# A nanobody on the helical face of an archaeal protein

The surface covered by this nanobody was a largely helical face of an archaeal formylmethanofuran dehydrogenase subunit E family protein, where hydrophobic side chains lay among charged ones. All structures and effects on binding were computed rather than measured, and may be mistaken.

Target sequence: MIELPEDLQILKRFHGHLGPYVVVGYKMGKIGRQKINGKVSAIVRTGTRRPLSCIIDGIQFSSSCTLGKGNISIVDDGKACATFTGSGLIIDVMLRDEIKKLIDSTMSSDTEEKIALDLFHKDDDELFIVREIESTTSG

Starting nanobody: QVQLQESGGGLVQPGGSLRLSCAASGSISSALFMGWYRQPPGKQREWVATILSSGSTIYADSVKGRFAISRDNAKNTVYLQMNDLKPEDTAVYYCNAFSVRGDSWGQGTQVTVSS

In silico complex, binder last:
Amino acid sequence: MIELPEDLQILKRFHGHLGPYVVVGYKMGKIGRQKINGKVSAIVRTGTRRPLSCIIDGIQFSSSCTLGKGNISIVDDGKACATFTGSGLIIDVMLRDEIKKLIDSTMSSDTEEKIALDLFHKDDDELFIVREIESTTSG
Amino acid sequence: QVQLQESGGGLVQPGGSLRLSCAASGSISSALFMGWYRQPPGKQREWVATILSSGSTIYADSVKGRFAISRDNAKNTVYLQMNDLKPEDTAVYYCNAFSVRGDSWGQGTQVTVSS
């Protein structure tokens, strides 16, 4: 079997398992981190109900926006999306509805890791809609 | 957007086998995921099997070990081999494909397992 990528091995230990939504969050946080130079803050719109809330852990891991540092906040909208801000930029990252439907209809304890690995290896534009906006106010 | 057409349904005795086919009107290599769902009489549609873009296969617990999903990109076709069929497998079976342009569903094919 193919060995897990190093980051996913560490993510799995941090989160306690490797499911689709923690990988979704991992990829979202990487997008935000890569597009914004300097300090980043995140608003994650998932709420705190599993399994969708597992996105939060993935974002914390990859973006270094964490509760302990106070640069992440959670909004109980039940949406698979996050907003990253910093350096005069606003980056909205939203999981495509079709991907969310697949996850929600097929995920189980037996399938979750296979789905997670498949999502990890997909291109970002296959999974997400990303909007990049320059902030003209308090950047 | 891919158009999908199922075939291979029918009446079969318990313990029997059927092979469902799902012919696509476009290249299935462009689909992100392809799978099978079913709707038993009087119940909501439920997931059966998916072939992921990596080629890995995942199955609902109720069919694991009895059903096998596969795809043939050259024939633009996805298959569901159903073995050791049981009365609870009776349903309309739907082929499904997800792409960045949306999901596509077939018209459905009836599978009836009766003693």
């Amino acid at each position: 079997m193919i060995e897990l990528p190093e980051d996913l091995q560490i993510l799995k230990r941090f989160h306690g398992h490797l499911g689709p939504y923690v990988v979704v969050g991992y990829k979202m946080g990487k997008i935000g981190r890569q597009k914004i130079n300097g300090k980043v803050s995140a608003i994650v719109r998932t709420g705190t109900r599993r399994p969708l809330s597992c996105i939060i852990d993935g974002i914390q891991f990859s973006s270094s926006c964490t509760l302990g540092k106070g640069n992440i906040s959670i909004v109980d909208d039940g949406k698979a999306c996050a907003t990253f801000t910093g350096s005069g930029l606003i980056i909205d990252v939203m999981l495509r509805d079709e991907i969310k439907k697949l996850i929600d209809s097929t995920m189980s304890s037996d399938t979750e890791e296979k789905i997670a690995l498949d999502l990890f290896h997909k291109d970002d534009d296959e999974l997400f809609i990303v909007r990049e906006i320059e902030s003209t106010t308090s950047g | 957007q891919v158009q999908l057409q199922e075939s291979g349904g029918g009446l079969v005795q318990p313990g029997g086998s059927l092979r469902l086919s799902c012919a696509a009107s476009g290249s299935i290599s462009s689909a992100l995921f392809m799978g099978w769902y079913r709707q038993p009489p009087g119940k909501q549609r439920e997931w059966v099997a998916t072939i992921l873009s990596s080629g890995s296969t995942i199955y609902a617990d109720s069919v694991k070990g009895r059903f096998a999903i596969s795809r043939d990109n050259a024939k633009n076709t996805v298959y569901l081999q159903m073995n050791d069929l049981k009365p609870e497998d009776t349903a309309v079976y739907y082929c499904n494909a997800f792409s960045v342009r949306g999901d596509s569903w077939g018209q459905g094919t009836q599978v009836t397992v009766s003693s």

Residues are numbered sequentially along each chain, not by an antibody scheme. At the outset, the binder's CDR1 loop lay against target I99, L102, K122 and E126. CDR2 covered target T106, T111, K114, I115 and D118, while CDR3 reached target E98, L102 and E126. Each mutant was built from and compared with the template, the best design up to that point. All mutations were in the binder.

## The helical face and its rim

F98->I, in CDR3, was expected to strengthen the complex greatly, and this mutant became the template. Like the phenylalanine, the isoleucine rested against target E98 and L102, while binder S53 lost a hydrogen bond to target D118. The compact, branched side chain may have fitted the helix better, but the contacts alone did not explain the gain.

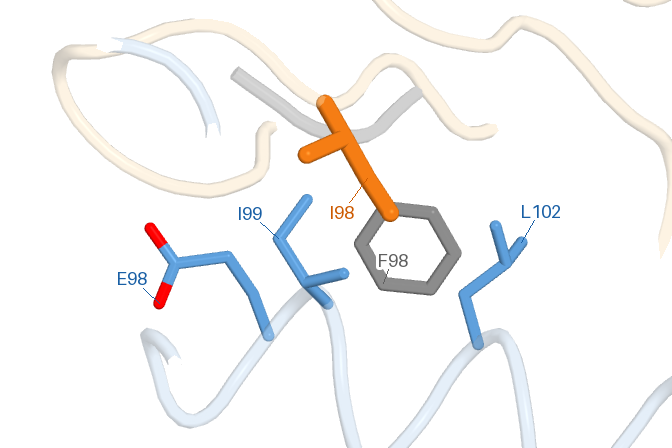
F98->I beside target E98, I99 and L102, with the old side chain gray, the new one orange and target residues blue. Each close-up shows one of several predicted models, with close polar atoms joined by dashes; a bond that most other predictions lack is treated as absent in the text.

In the CDR2 mutant carrying L52->V and S53->A, the predicted interaction was greatly weakened, and no reliable binding mode emerged. The leucine had lain against target K114 and D118, and the serine had hydrogen-bonded to D118 and K122. Valine's shorter reach or the missing hydroxyl could have been responsible.

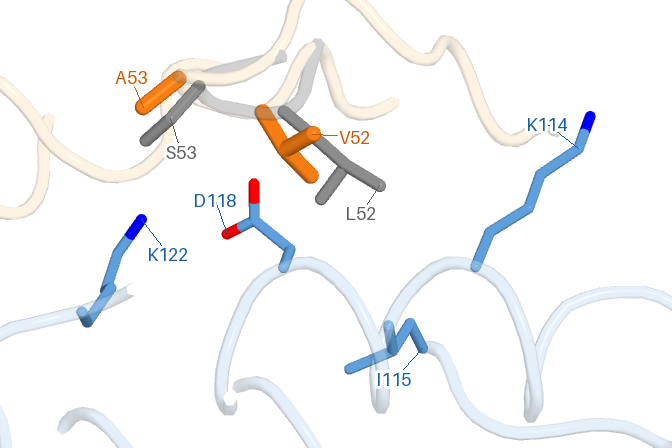
L52->V and S53->A, overlaid on the earlier pose, with target K114, I115, D118 and K122.

For L32->G in CDR1, the prediction was reduced binding. Leucine had covered target K122 and E126, whereas glycine only grazed K122. Binder V100 also lost its backbone hydrogen bond to target R96, and new bonds from binder S53 and S54 to target D118 did not compensate. Even among charged residues, a hydrocarbon side chain apparently provided useful packing.

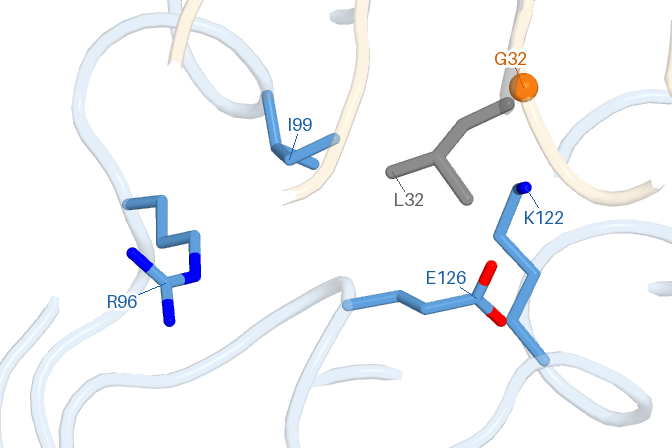
L32->G with target R96, I99, K122 and E126.

## The flanking loops and the central contacts

The predicted effect of S56->D in CDR2 with D103->E in CDR3 was an improvement, and both were carried forward. Neither original residue had touched the target consistently; the replacements just reached target K114 and E98, respectively. Binder S54 and T57 meanwhile lost backbone hydrogen bonds. An aspartate near a lysine might have been favorable, but such faint contacts left the gain unexplained.

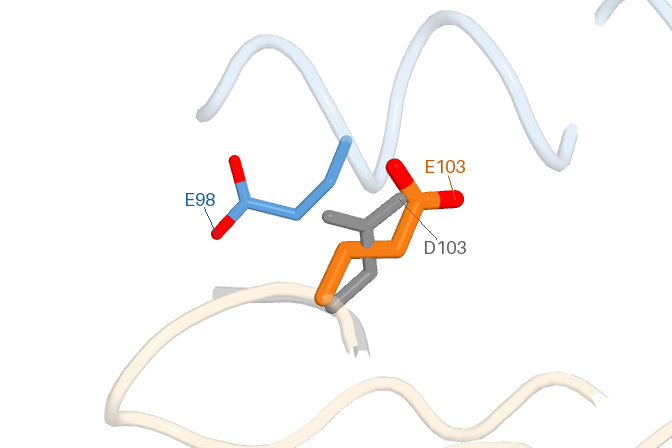
D103->E with target E98.

I58->L in CDR2 together with I98->V was expected to weaken the complex severely. Leucine kept the contacts with target T111, K114 and I115, but the smaller valine no longer reached target L102. Backbone hydrogen bonds from binder L32 and S53 also disappeared. Looser packing was a plausible cause, though neither mutation was tested alone.

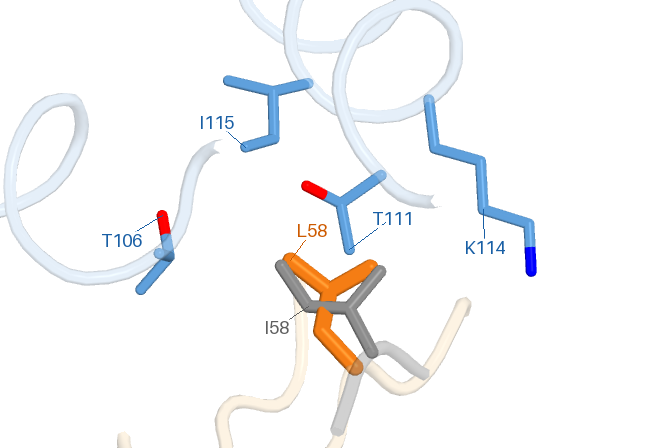
I58->L with target T106, T111, K114 and I115.

With F33->R in CDR1 and E103->R, the modelled interaction was much weaker, and the nanobody could not be placed with confidence. Binder F33 had sat against target I99, L102 and K122, while binder E103 had been peripheral. Putting a positive charge beside hydrophobic residues and a lysine seemed the likelier problem.

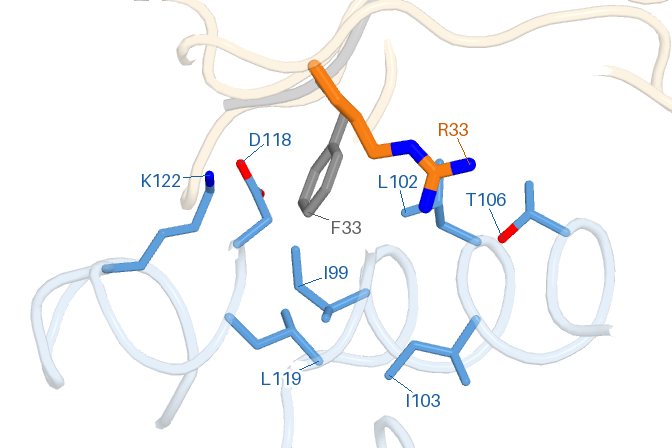
F33->R, overlaid on the earlier pose, with target I99, L102, I103, T106, D118, L119 and K122.

## CDR3 and the neighboring contacts

For S53->Q combined with the CDR3 mutations S99->Y and V100->K, the prediction was enhanced binding, making this the new template. Glutamine retained the hydrogen bonds to target D118 and K122, and binder positions 99 and 100 kept their backbone bonds to target R96. Lysine preserved valine's contact with target E126 while adding packing and a salt bridge with D125. Binder E103 also settled against target E98. The charge pairing offered a reasonable explanation, although its contribution was not isolated.

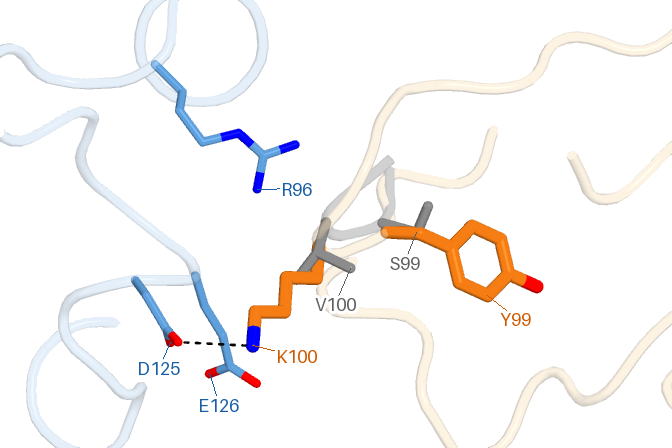
V100->K and S99->Y with target R96, D125 and E126.

The computed effect of I98->K and Y99->Q was a large reduction in binding. The lysine still contacted target E98 and L102 and added K101, bringing its charge near both a hydrophobic residue and another lysine. The glutamine lost the backbone bond to target R96, and binder K100 stopped packing against target D125. New hydrogen bonds from CDR2 did not offset these changes.

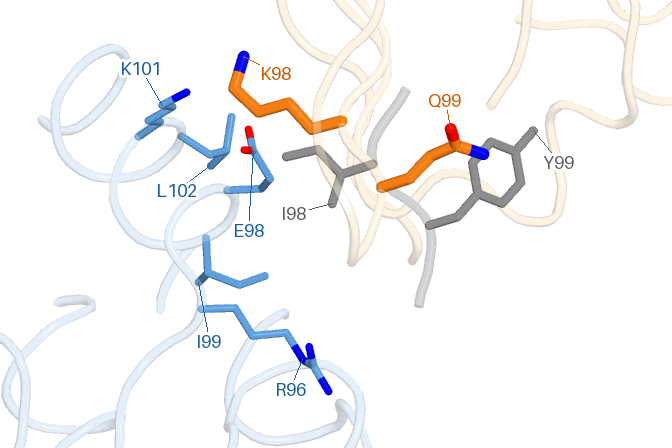
I98->K and Y99->Q with target R96, E98, I99, K101 and L102.

L52->F with I98->L was expected to weaken the complex greatly. The ring added a contact with target I115, but the leucine, despite matching isoleucine in size, lost target L102. Binder F33 also parted from target I99, and framework W47 from target S105. Either change of shape may have unseated the binder.

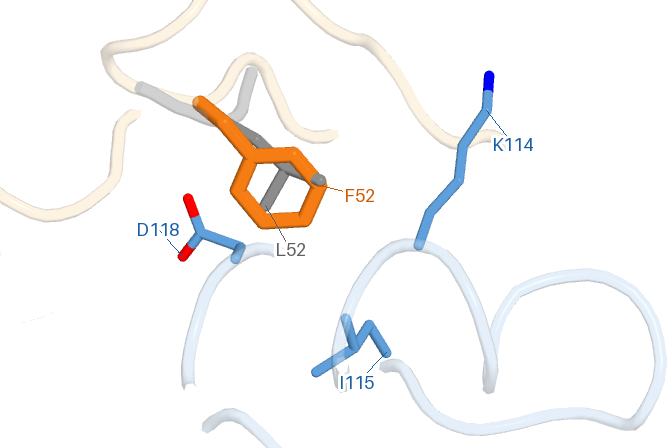
L52->F with target K114, I115 and D118.

In the mutant carrying F33->Y, Y99->I and the CDR3 mutation G102->S, the predicted interaction was weakened. Tyrosine kept the ring's packing and added a hydrogen bond to target D118. However, binder positions 99 and 100 lost their backbone bonds to target R96, which binder R101 now approached, placing like charges together. A shift in CDR3 may have outweighed the new bond.

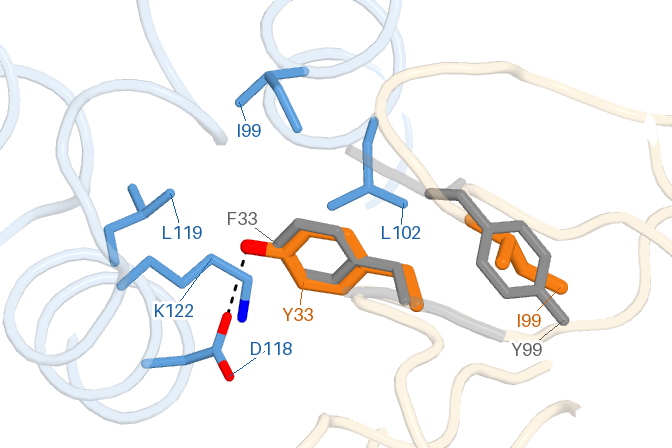
F33->Y and Y99->I with target I99, L102, D118, L119 and K122.

For G102->V alone, the prediction was reduced binding. Glycine had only brushed target R96 and E98, yet replacing it removed the backbone bonds from binder Y99 and K100 to R96 and again brought binder R101 against that arginine. Glycine probably permitted a loop conformation that larger residues disfavored.

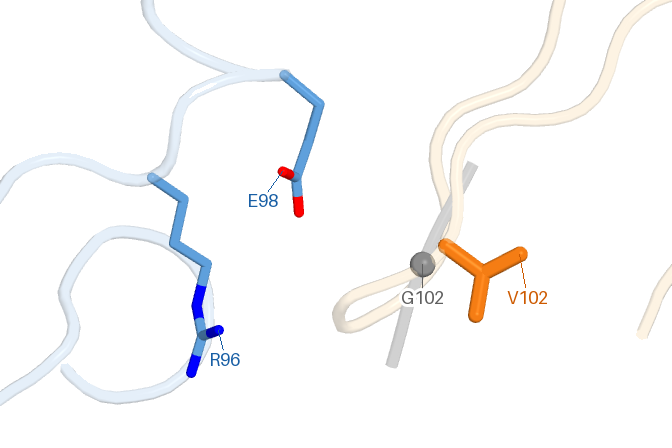
G102->V with target R96 and E98.

## Contacts across the three loops

The predicted effect of F33->I with the CDR2 mutations T50->N and T57->R was a large reduction in binding, with no dependable pose. The threonines had made only glancing contact with target T106 and K114, respectively. Loss of the ring over target I99 and L102 could have mattered, as could an arginine near K114.

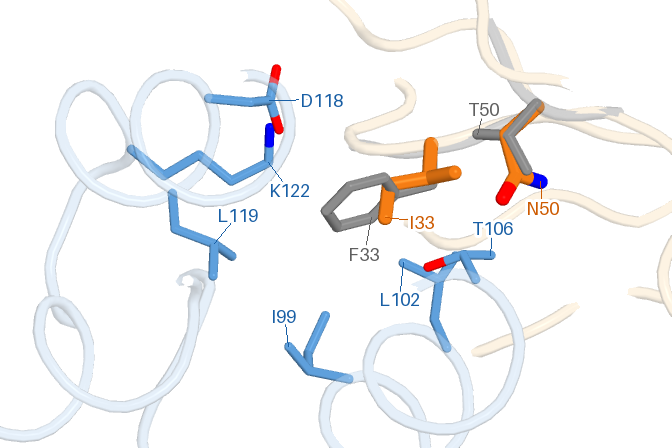
F33->I and T50->N, overlaid on the earlier pose, with target I99, L102, T106, D118, L119 and K122.

L52->V, I58->L and G102->R together were expected to weaken the complex severely, and the binding mode was again uncertain. The mutations altered both side chains that packed around target K114 and removed the CDR3 glycine. Each position had been changed in an earlier unfavorable mutant, so no single cause stood out.

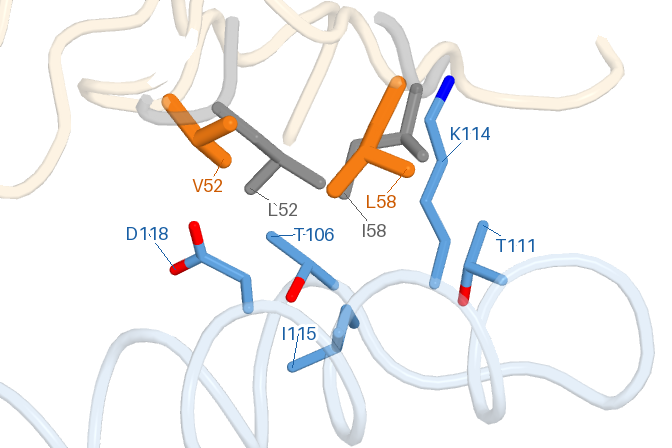
I58->L and L52->V with target T106, T111, K114, I115 and D118.

With F33->T, Q53->S and K100->R, the modelled interaction was greatly weakened. Serine hydrogen-bonded to target D118 and K122, and arginine formed salt bridges with target D125 and E126. The small threonine, however, kept only target L102, losing I99 and K122. The polar contacts apparently could not replace the ring's packing.

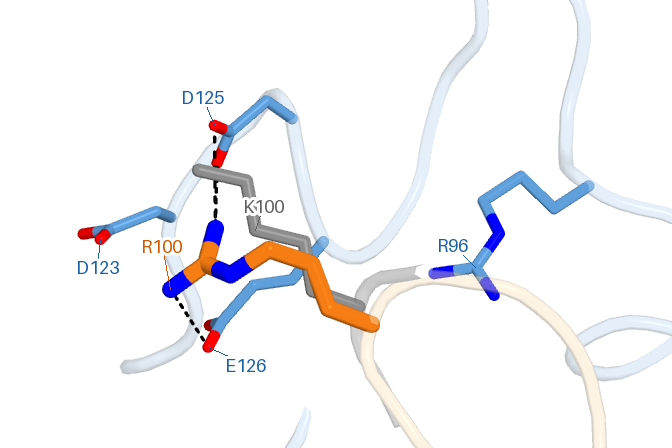
K100->R with target R96, D123, D125 and E126.

For Y99->H and E103->K, the prediction was reduced binding. Lysine gained a salt bridge with target E98, but histidine lost the backbone bond to target R96, and binder K100 no longer packed on target E126. Disturbing the loop may have cost more than the charge pair returned.

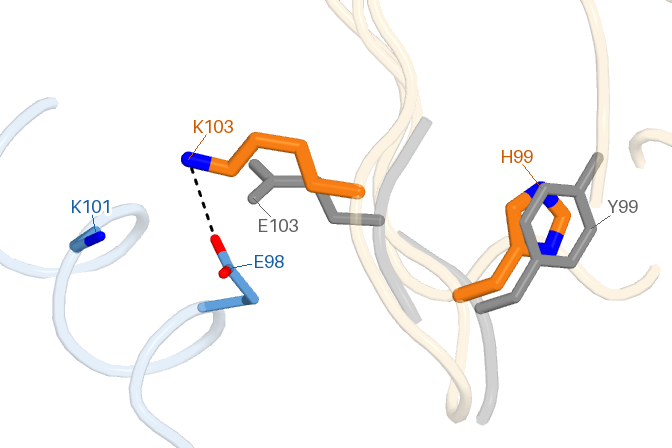
E103->K and Y99->H with target E98 and K101.

## The assembled interface

The best design overall carried S53->Q, S56->D, F98->I, S99->Y, V100->K and D103->E. Its interface was modelled with confidence, and its predicted binding far exceeded that of the starting nanobody.

Final nanobody: QVQLQESGGGLVQPGGSLRLSCAASGSISSALFMGWYRQPPGKQREWVATILQSGDTIYADSVKGRFAISRDNAKNTVYLQMNDLKPEDTAVYYCNAIYKRGESWGQGTQVTVSS

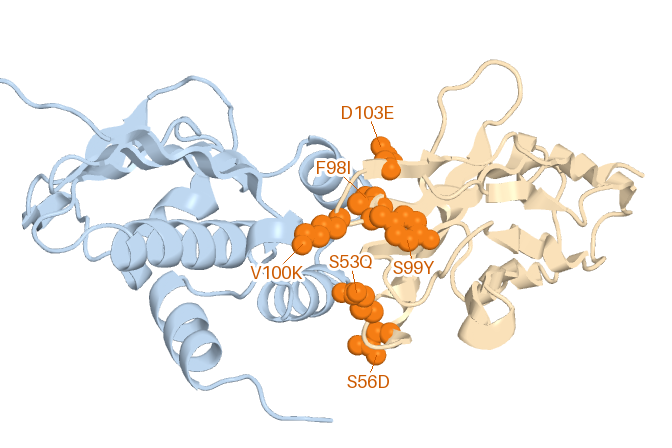
The final complex, with the target pale blue, the binder pale orange and side chains that differ from the start as orange spheres.

The predictions favored a hydrophobic center, with binder F33 and I98 over target L102, supported by binder L32 against target K122 and E126. Binder L52 and I58 covered the helix around target K114, though neither was varied alone. Framework W47 lay on target S105 and T106, and framework K64 paired with target D110; neither was mutated.

Around that center, the favored designs had a polar residue at binder position 53, a positive side chain at binder position 100 near target D125, and glycine at binder position 102, with the CDR3 backbone bonded to target R96. The predictions argued against removing the ring at binder position 33, replacing binder I98, stripping the side chain from binder L32, or gaining polar contacts at the expense of packing and loop geometry.